Nanobody design against a Flavobacterium cystatin domain

The starting design is a 113-residue nanobody that sits across a helix and a neighbouring strand of its target, a cystatin domain-containing protein from Flavobacterium. Structures are computed, as is every verdict on whether a change helps, hurts or spares binding; nothing is measured.

Target sequence: MSNQTLASLEPIVGGWSEFQKLTVEDLLVFNKALEGYVGVKYTPTKVAIQIVAGTNYRFRCTASVPPYDDAYESVVKIIKPLEGDPYVVKITRI

Starting nanobody: DVQLVESGGGLVQPGGSLRLSCAASESSFSLSIWAWYRQGPGEQRELVAVIFPDGDTLYADSVKGRFTISRDNAKNMVYLLMSNLRPEDTAVYYCNRIGGKPWGQGTQVTVSS

The two are predicted to dock like this:
Amino acid sequence: MSNQTLASLEPIVGGWSEFQKLTVEDLLVFNKALEGYVGVKYTPTKVAIQIVAGTNYRFRCTASVPPYDDAYESVVKIIKPLEGDPYVVKITRI
Amino acid sequence: DVQLVESGGGLVQPGGSLRLSCAASESSFSLSIWAWYRQGPGEQRELVAVIFPDGDTLYADSVKGRFTISRDNAKNMVYLLMSNLRPEDTAVYYCNRIGGKPWGQGTQVTVSS
């Protein structure tokens, strides 16, 4: 039973949090979602979350391509569904 | 490439202490988030302790107050001081950066009477 499932009441998408400190759970999600990624080293610094049926994440990251020390910023968007493993949906250089 | 060498494990009695070391050959070591993980028999690798570039730390609830992670950026070393060890802490311990790919061989910690 959904309190708000029908057209205008599909699962309520919570607002996004402010960017906040990373937690252990956030880092586990990040690691799992990025397992298949190679080449670019993403180091998360902050995260914003949005509670839905599962959880949506925006990780603010510094990014670099070893062995080069040049770094740039990116946002890594990850979906963690209620069931199943988290996965990257989009990476945006900012 | 990252190369990771864990050491310092061993056999210890309940209530005992060990200090694990991790030598990491990684460019930009000081900018990375470093972590210790552990893996018991038949279990998945779990995150135990995290240290950020600014020195902040995070711990799994099961080890809070007993374990301390630290880092030495000059030596590219990560440490885990484990105190008041319990049999359930028995595992192979691994270090890695967050987002890191290759794993070292780990170091075995066995807590038994």

Residues are numbered sequentially along each chain, not by an antibody scheme. The binder's CDR1 faces the strand, where Glu26, Ser27 and Ser32 make polar contacts with target Lys41. CDR2 lies against target residues 22 to 24 and Leu27. CDR3 reaches the helix, and framework residues join in: binder Tyr37 hydrogen-bonds to target Asn31, and binder Leu47 rests against target Val24 and Leu28.

Each step changes the binder and is compared with the parent sequence, the best design so far. Changes carry forward only when the variant ranks better.

1. Binder Ile33 rests on target Thr43 and Pro44, Tyr59 grazes target Val24, and Ile98 nestles among target Leu27, Phe30, Asn31 and Pro44. What do I33Y, Y59F and I98G do? The variant ranks worse. Tyr33 adds contact with target Leu27 and a hydrogen bond to Asn31, and Phe59 stays peripheral, but Gly98 hardly reaches the target. The pose shifts, and binder Tyr37 and Gly99 lose their bonds to target Asn31. Removing a central hydrophobic side chain probably costs more than the new contacts repay.

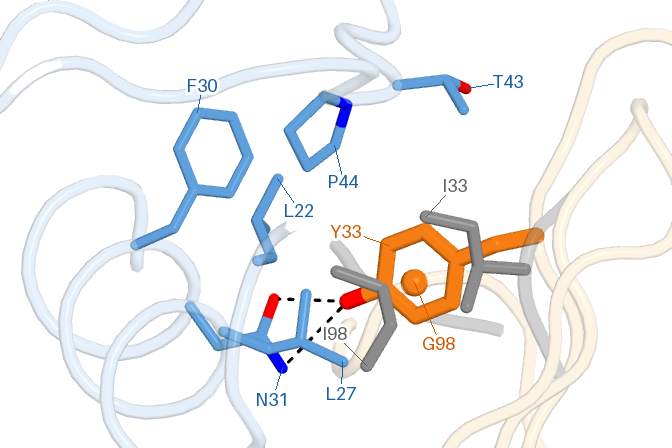
I33Y and I98G near target Leu27, Phe30, Asn31, Thr43 and Pro44, with old side chains gray, new ones orange and target residues blue. These views use one predicted model apiece and draw its polar contacts as dashes; a bond that most other predictions lack is treated as absent in the text.

2. Binder Phe52 leans on target Leu22, while Arg97 lies against target Lys41 despite their like charges. How does F52T with R97K fare? Predicted affinity falls sharply, and no reliable binding arrangement emerges. Threonine may be too small to cover the leucine, and lysine keeps the positive charge, but their effects cannot be separated.

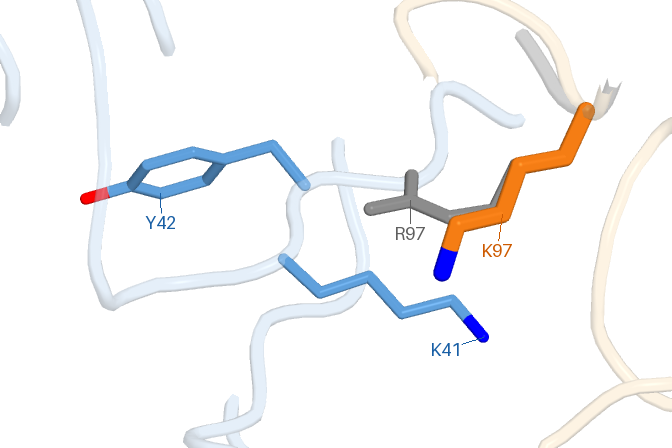
R97K beside target Lys41 and Tyr42, overlaid on the parent's pose.

3. What follows from I33R, V50I and D56F, where Ile33 meets target Thr43 and Pro44, Val50 touches target Leu27, and Asp56 brushes target Lys21? The design ranks far worse, with its placement uncertain. A long, charged arginine at a largely nonpolar contact is a plausible cause, though either companion change could contribute.

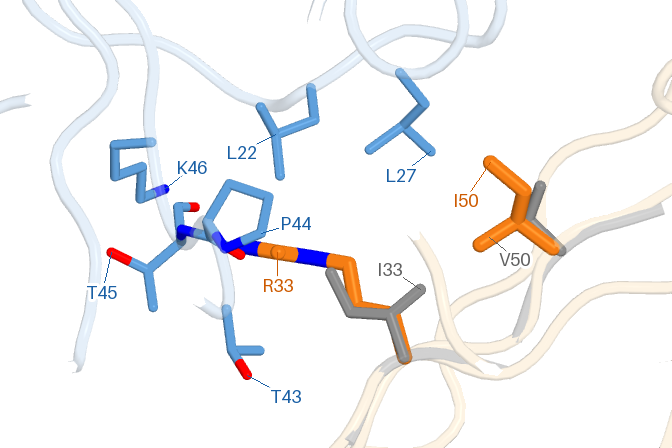
I33R and V50I near target Leu27, Thr43 and Pro44, overlaid on the parent's pose.

4. Binder Leu31 only skims target Thr43, and Arg97 sits against target Lys41. What is the effect of L31H and R97M? Predicted affinity falls. His31 remains marginal, Met97 keeps the lysine contact without the charge clash, and binder Ser28 gains a hydrogen bond to that lysine. These contacts look favorable and do not explain the decline.

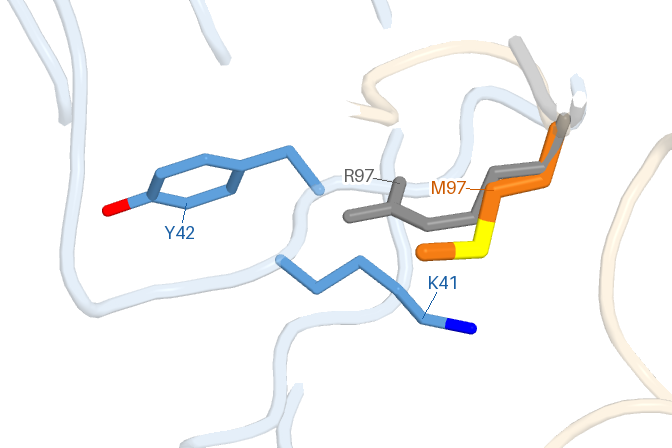
R97M next to target Lys41 and Tyr42.

5. How do L31I and Y59R compare, given that Leu31 and Tyr59 just brush target Thr43 and Val24, respectively? The pair ranks worse. Both replacements stay at the fringe, and binder Ser28 again bonds to target Lys41. The contacts offer no clear cause; these positions might influence the shape of the binder's own loops.

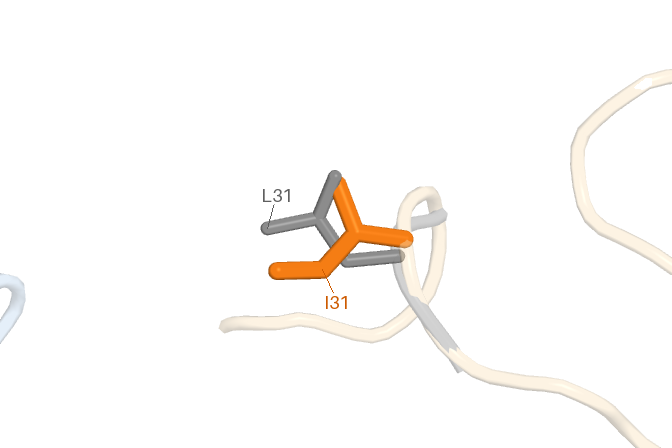
L31I, with no target residue near enough to be drawn.

6. Binder Ser27 and Gly99 form backbone hydrogen bonds to target Lys41 and Asn31, respectively. What happens with S27H and G99A? Predicted affinity rises, and both changes enter the parent sequence. His27 settles against target Pro67, hydrogen-bonding to its backbone and to Asp69. Ala99 keeps the Asn31 bond and adds contact with target Phe30 and Leu34. Its methyl group plausibly fills a small hydrophobic space on the helix, although either change could supply the gain.

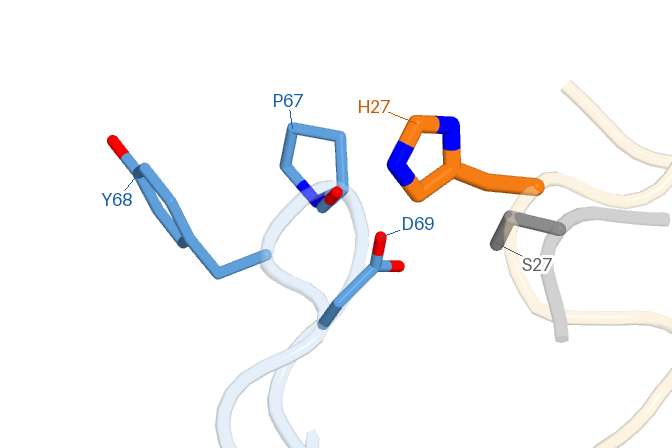
S27H beside target Pro67, Tyr68 and Asp69.

7. Binder Leu31 grazes target Thr43, Ile33 covers target Thr43 and Pro44, and Ile98 bridges the target's helix and Pro44. Where do L31M, I33T and I98P lead? They bring a steep fall in predicted affinity, with no dependable pose. Threonine offers less nonpolar surface and proline constrains the CDR3 backbone, so the middle of the interface may no longer fit.

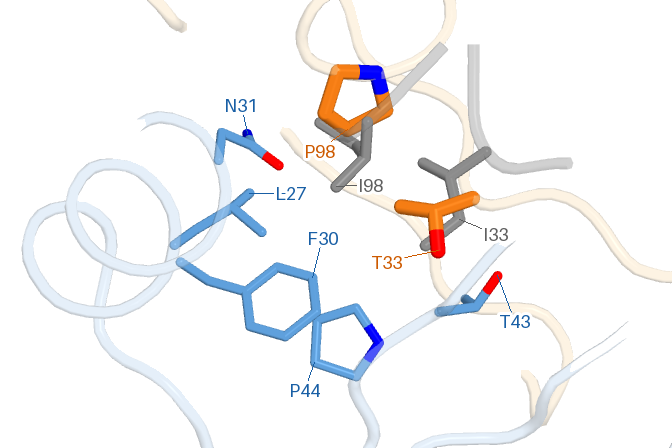
I98P and I33T among target Leu27, Phe30, Asn31, Thr43 and Pro44.

8. Binder Ile33, Val50 and Ile98 together meet a patch that includes target Leu27, Phe30 and Pro44. What comes of I33G, V50L and I98N? This variant ranks far worse and cannot be placed with confidence. Glycine removes one hydrophobic side chain and asparagine makes another polar, probably leaving the patch poorly covered.

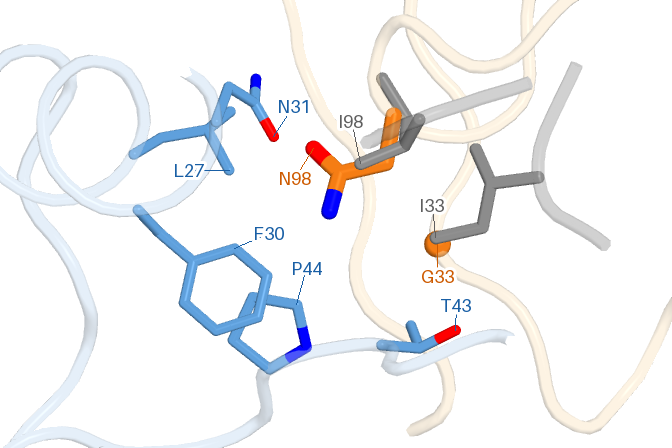
I98N and I33G near target Leu27, Phe30, Asn31, Thr43 and Pro44.

9. In CDR2, Asp56 brushes target Lys21, Leu58 lies over target Thr23 and Val24, and Tyr59 skims Val24. What do D56E, L58F and Y59H produce? Predicted affinity drops a long way. Glu56 forms a salt bridge with target Lys21, and binder Ile33 and Phe52 gain contact with target Leu27, but Phe58 retains only Val24 and His59 has no lasting contact. The ring at 58 may fit less well than leucine, though the contacts hardly explain so large a drop.

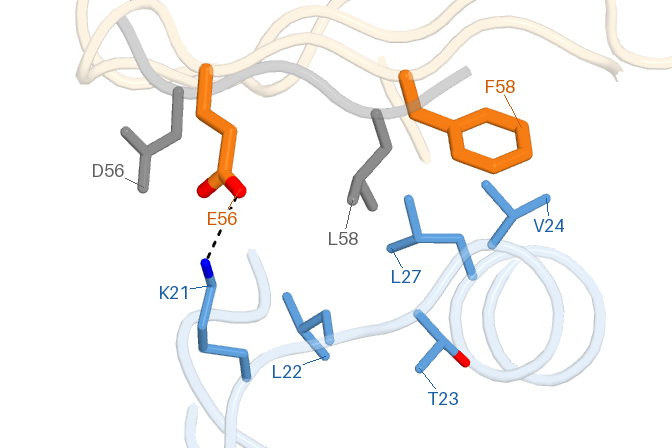
L58F and D56E beside target Lys21, Leu22, Thr23 and Val24.

10. What about L31R and D56V, at positions in faint contact with target Thr43 and Lys21, respectively? The result ranks worse. Arg31 reaches target Asp69 and hydrogen-bonds to its backbone, while Val56 makes no consistent contact. Losing a negative charge near the lysine could matter, as could losing Leu31, but neither is tested alone.

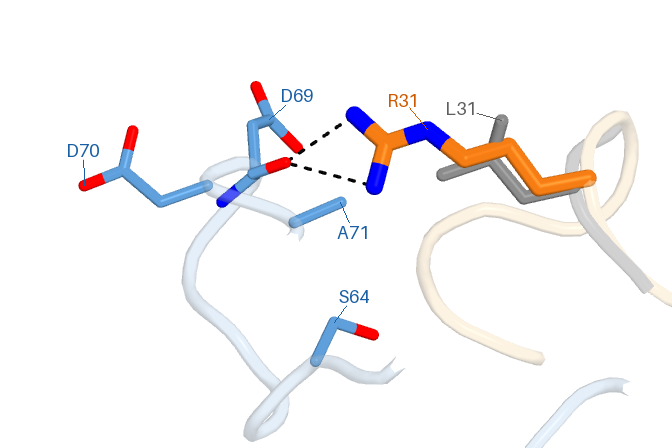
L31R near target Ser64, Asp69, Asp70 and Ala71.

11. Binder His27 engages target Pro67 and Asp69, Ser32 hydrogen-bonds to target Lys41, and Lys101 touches target Glu35 and bonds to its backbone. How do H27S, S32Y and K101G turn out? The variant ranks better and becomes the parent sequence. Tyr32 lies against target Lys41, while the restored Ser27 only brushes target Pro66 and Pro67, Gly101 makes no stable contact, and binder Glu26 loses its salt bridge. An aromatic ring along the lysine's hydrocarbon stem may outweigh those losses. The His27 contacts are dispensable in this combination.

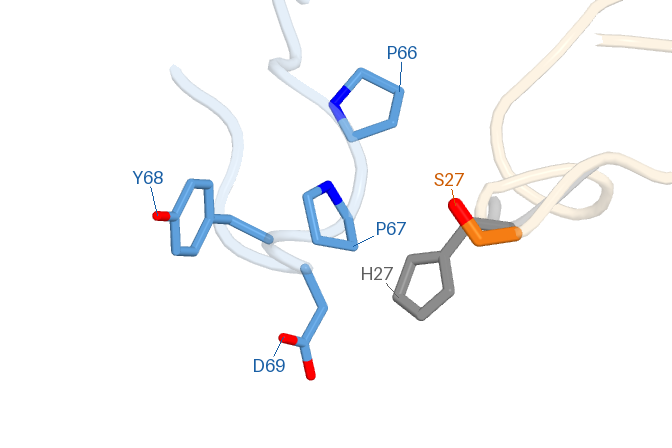
H27S beside target Pro66, Pro67, Tyr68 and Asp69.

12. Binder Leu31 now grazes target Thr43 and Ser64, and Phe52 still leans on target Leu22. What do L31A and F52Y do? Predicted affinity falls steeply, and the pose becomes unreliable. The added hydroxyl may be unwelcome beside the target's leucine, or alanine may give CDR1 too little support.

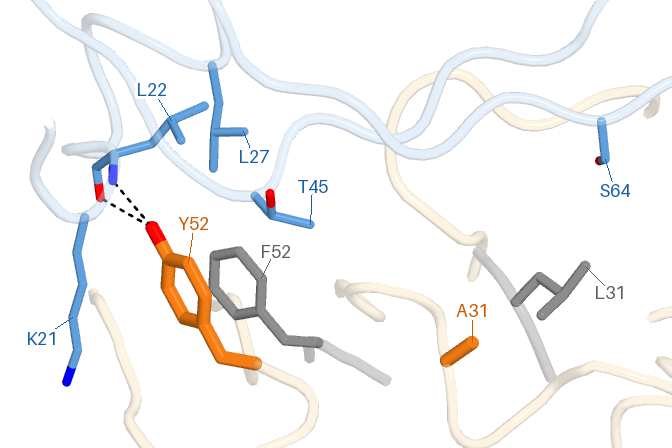
F52Y and L31A with target Lys21, Leu22, Leu27, Thr45 and Ser64.

13. Binder Tyr32 covers target Lys41, Phe52 meets target Leu22, and Ala99 touches target Phe30 and Leu34 while bonding to Asn31. What is the outcome of Y32H, F52L and A99G? It ranks worse. His32 keeps the lysine contact and bonds to target Thr43, and binder Glu26 regains its salt bridge. However, Leu52 scarcely reaches target Leu22, Gly99 keeps only its backbone bond, and binder Leu58 loses target Val24. The polar gains apparently fail to replace the hydrophobic contact.

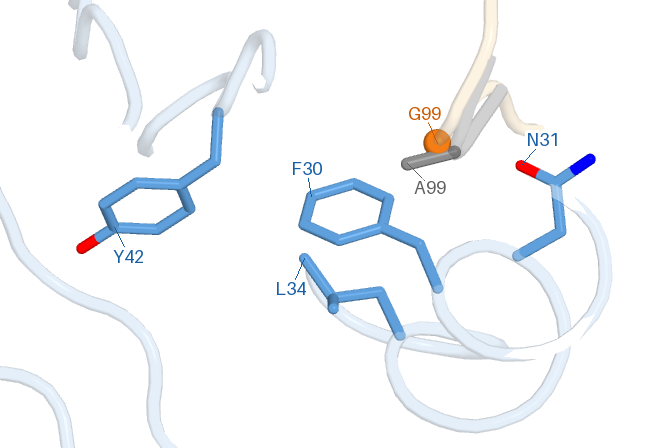
A99G beside target Phe30, Asn31, Leu34 and Tyr42.

14. Binder Ser28 lightly touches target Pro66 and Tyr68, and Tyr59 skims target Val24. How does S28L with Y59F fare? Predicted affinity rises, and the parent sequence takes both changes. The binder's new Leu28 fits against target Pro66, Tyr68 and Asp69, while Phe59 remains marginal. Leucine suits the nonpolar rings of this loop and is the likelier source of the gain, though it is not tested alone.

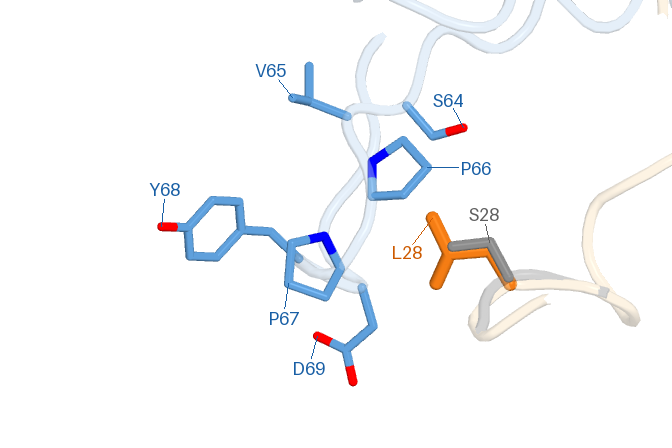
S28L against the target loop containing Pro66, Tyr68 and Asp69.

15. Binder Leu31, Tyr32 and Ile33 run along the target's strands, grazing Ser64 and meeting Lys41, Thr43 and Pro44. What follows from L31N, Y32W and I33W? The design ranks far worse, with no trustworthy placement. Adjacent tryptophans may be too bulky for this surface, and asparagine also takes away a nonpolar side chain.

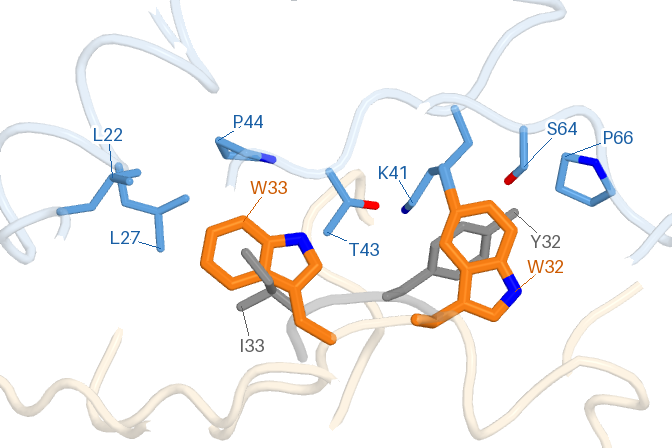
I33W and Y32W near target Leu27, Lys41, Thr43 and Pro44.

16. What happens with Y32R and I33L, where Tyr32 lies along target Lys41 and Ile33 rests on target Thr43 and Pro44? A large fall in predicted affinity follows, and the model finds no convincing pose. Arginine brings more positive charge toward the lysine, which binder Arg97 already approaches. Leucine keeps isoleucine's size but branches differently, and could also disturb the fit.

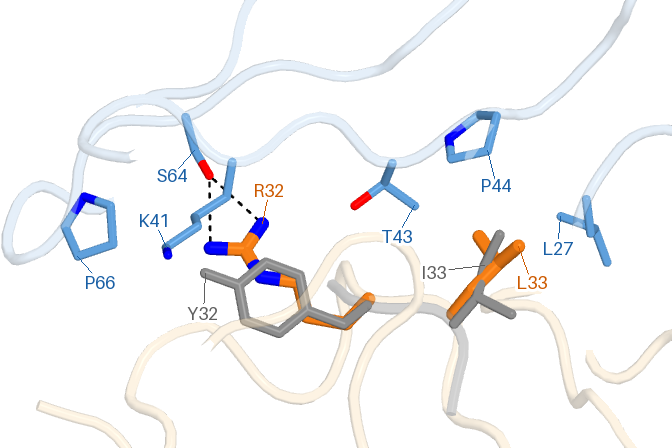
Y32R and I33L near target Lys41, Thr43 and Pro44.

17. Binder Tyr32 and Phe52 contact target Lys41 and Leu22, respectively. How do Y32V and F52L compare with them? The variant ranks worse. Val32 merely brushes target Thr43, Leu52 hardly reaches target Leu22, and binder Leu58 again loses target Val24. Binder Glu26 returns to the lysine with a salt bridge, but this seems insufficient to replace the aromatic rings.

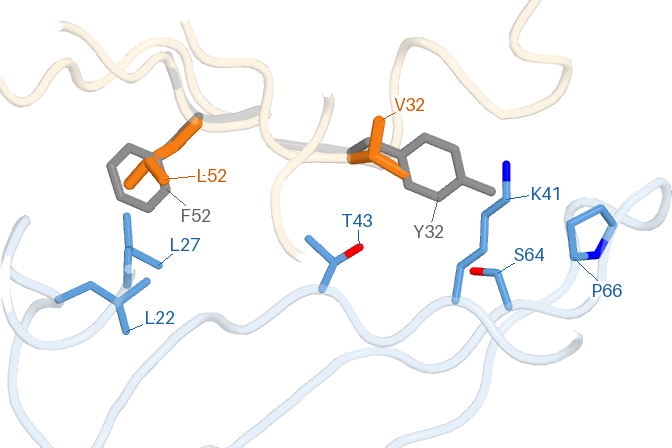
Y32V and F52L near target Leu22, Leu27, Lys41 and Thr43.

18. Binder Ile33 sits on target Thr43 and Pro44, Leu58 on target Thr23 and Val24, and Arg97 against target Lys41. What do I33Y, L58F and R97K bring? Predicted affinity falls heavily, leaving the pose unresolved. The larger rings may fit poorly where branched side chains sat. Each change has appeared in an earlier losing variant, always with others, so the blame cannot be assigned.

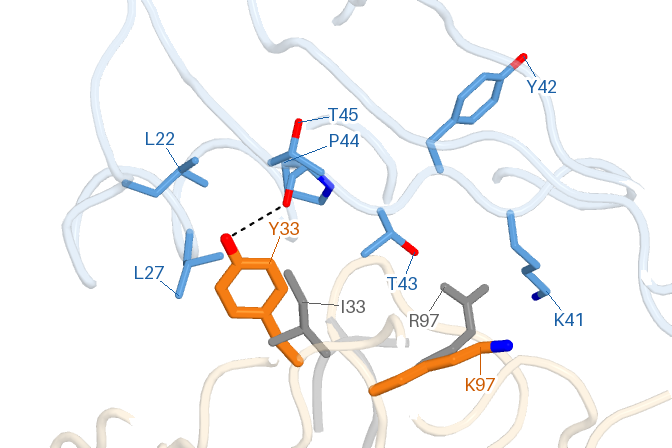
I33Y and R97K near target Leu27, Lys41, Thr43 and Pro44.

The best design comes from step 14. It carries S28L, S32Y, Y59F, G99A and K101G, ranks far better than the start, and has a confidently predicted interface.

Final nanobody: DVQLVESGGGLVQPGGSLRLSCAASESLFSLYIWAWYRQGPGEQRELVAVIFPDGDTLFADSVKGRFTISRDNAKNMVYLLMSNLRPEDTAVYYCNRIAGGPWGQGTQVTVSS

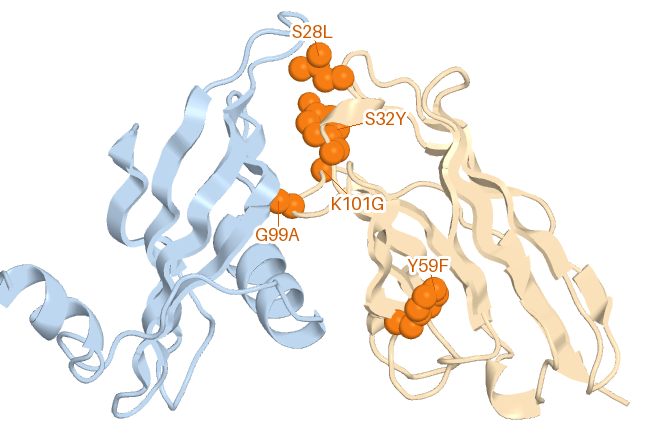
The final complex, with the target pale blue, the binder pale orange and side chains that differ from the start as orange spheres.

The predictions favor close hydrophobic coverage of the target's helix and neighbouring strand. Binder Ile98 spans target Leu27, Phe30, Asn31 and Pro44, flanked by Ile33 on target Thr43 and Pro44 and by a small Ala99 against target Phe30 and Leu34. Binder Tyr37 and the backbone of Ala99 supply hydrogen bonds to target Asn31. Around the start of the helix, the favored binder residues are an aromatic Phe52 on target Leu22 and aliphatic Val50, Leu58 and Leu47 on target Leu27, Val24 and Leu28, respectively. In CDR1, the models prefer tyrosine at 32 along target Lys41 and leucine at 28 against the loop bearing target Pro66 and Tyr68.

They argue against replacing binder Ile33, Ile98 or Phe52, enlarging Val50 or Leu58, and trading nonpolar contact for salt bridges at the edge. Binder Leu31 and Arg97 also appear worth keeping, since every variant that alters either ranks worse, although their contacts do not show why. Because the changes always come in groups, these preferences for individual positions remain inferences.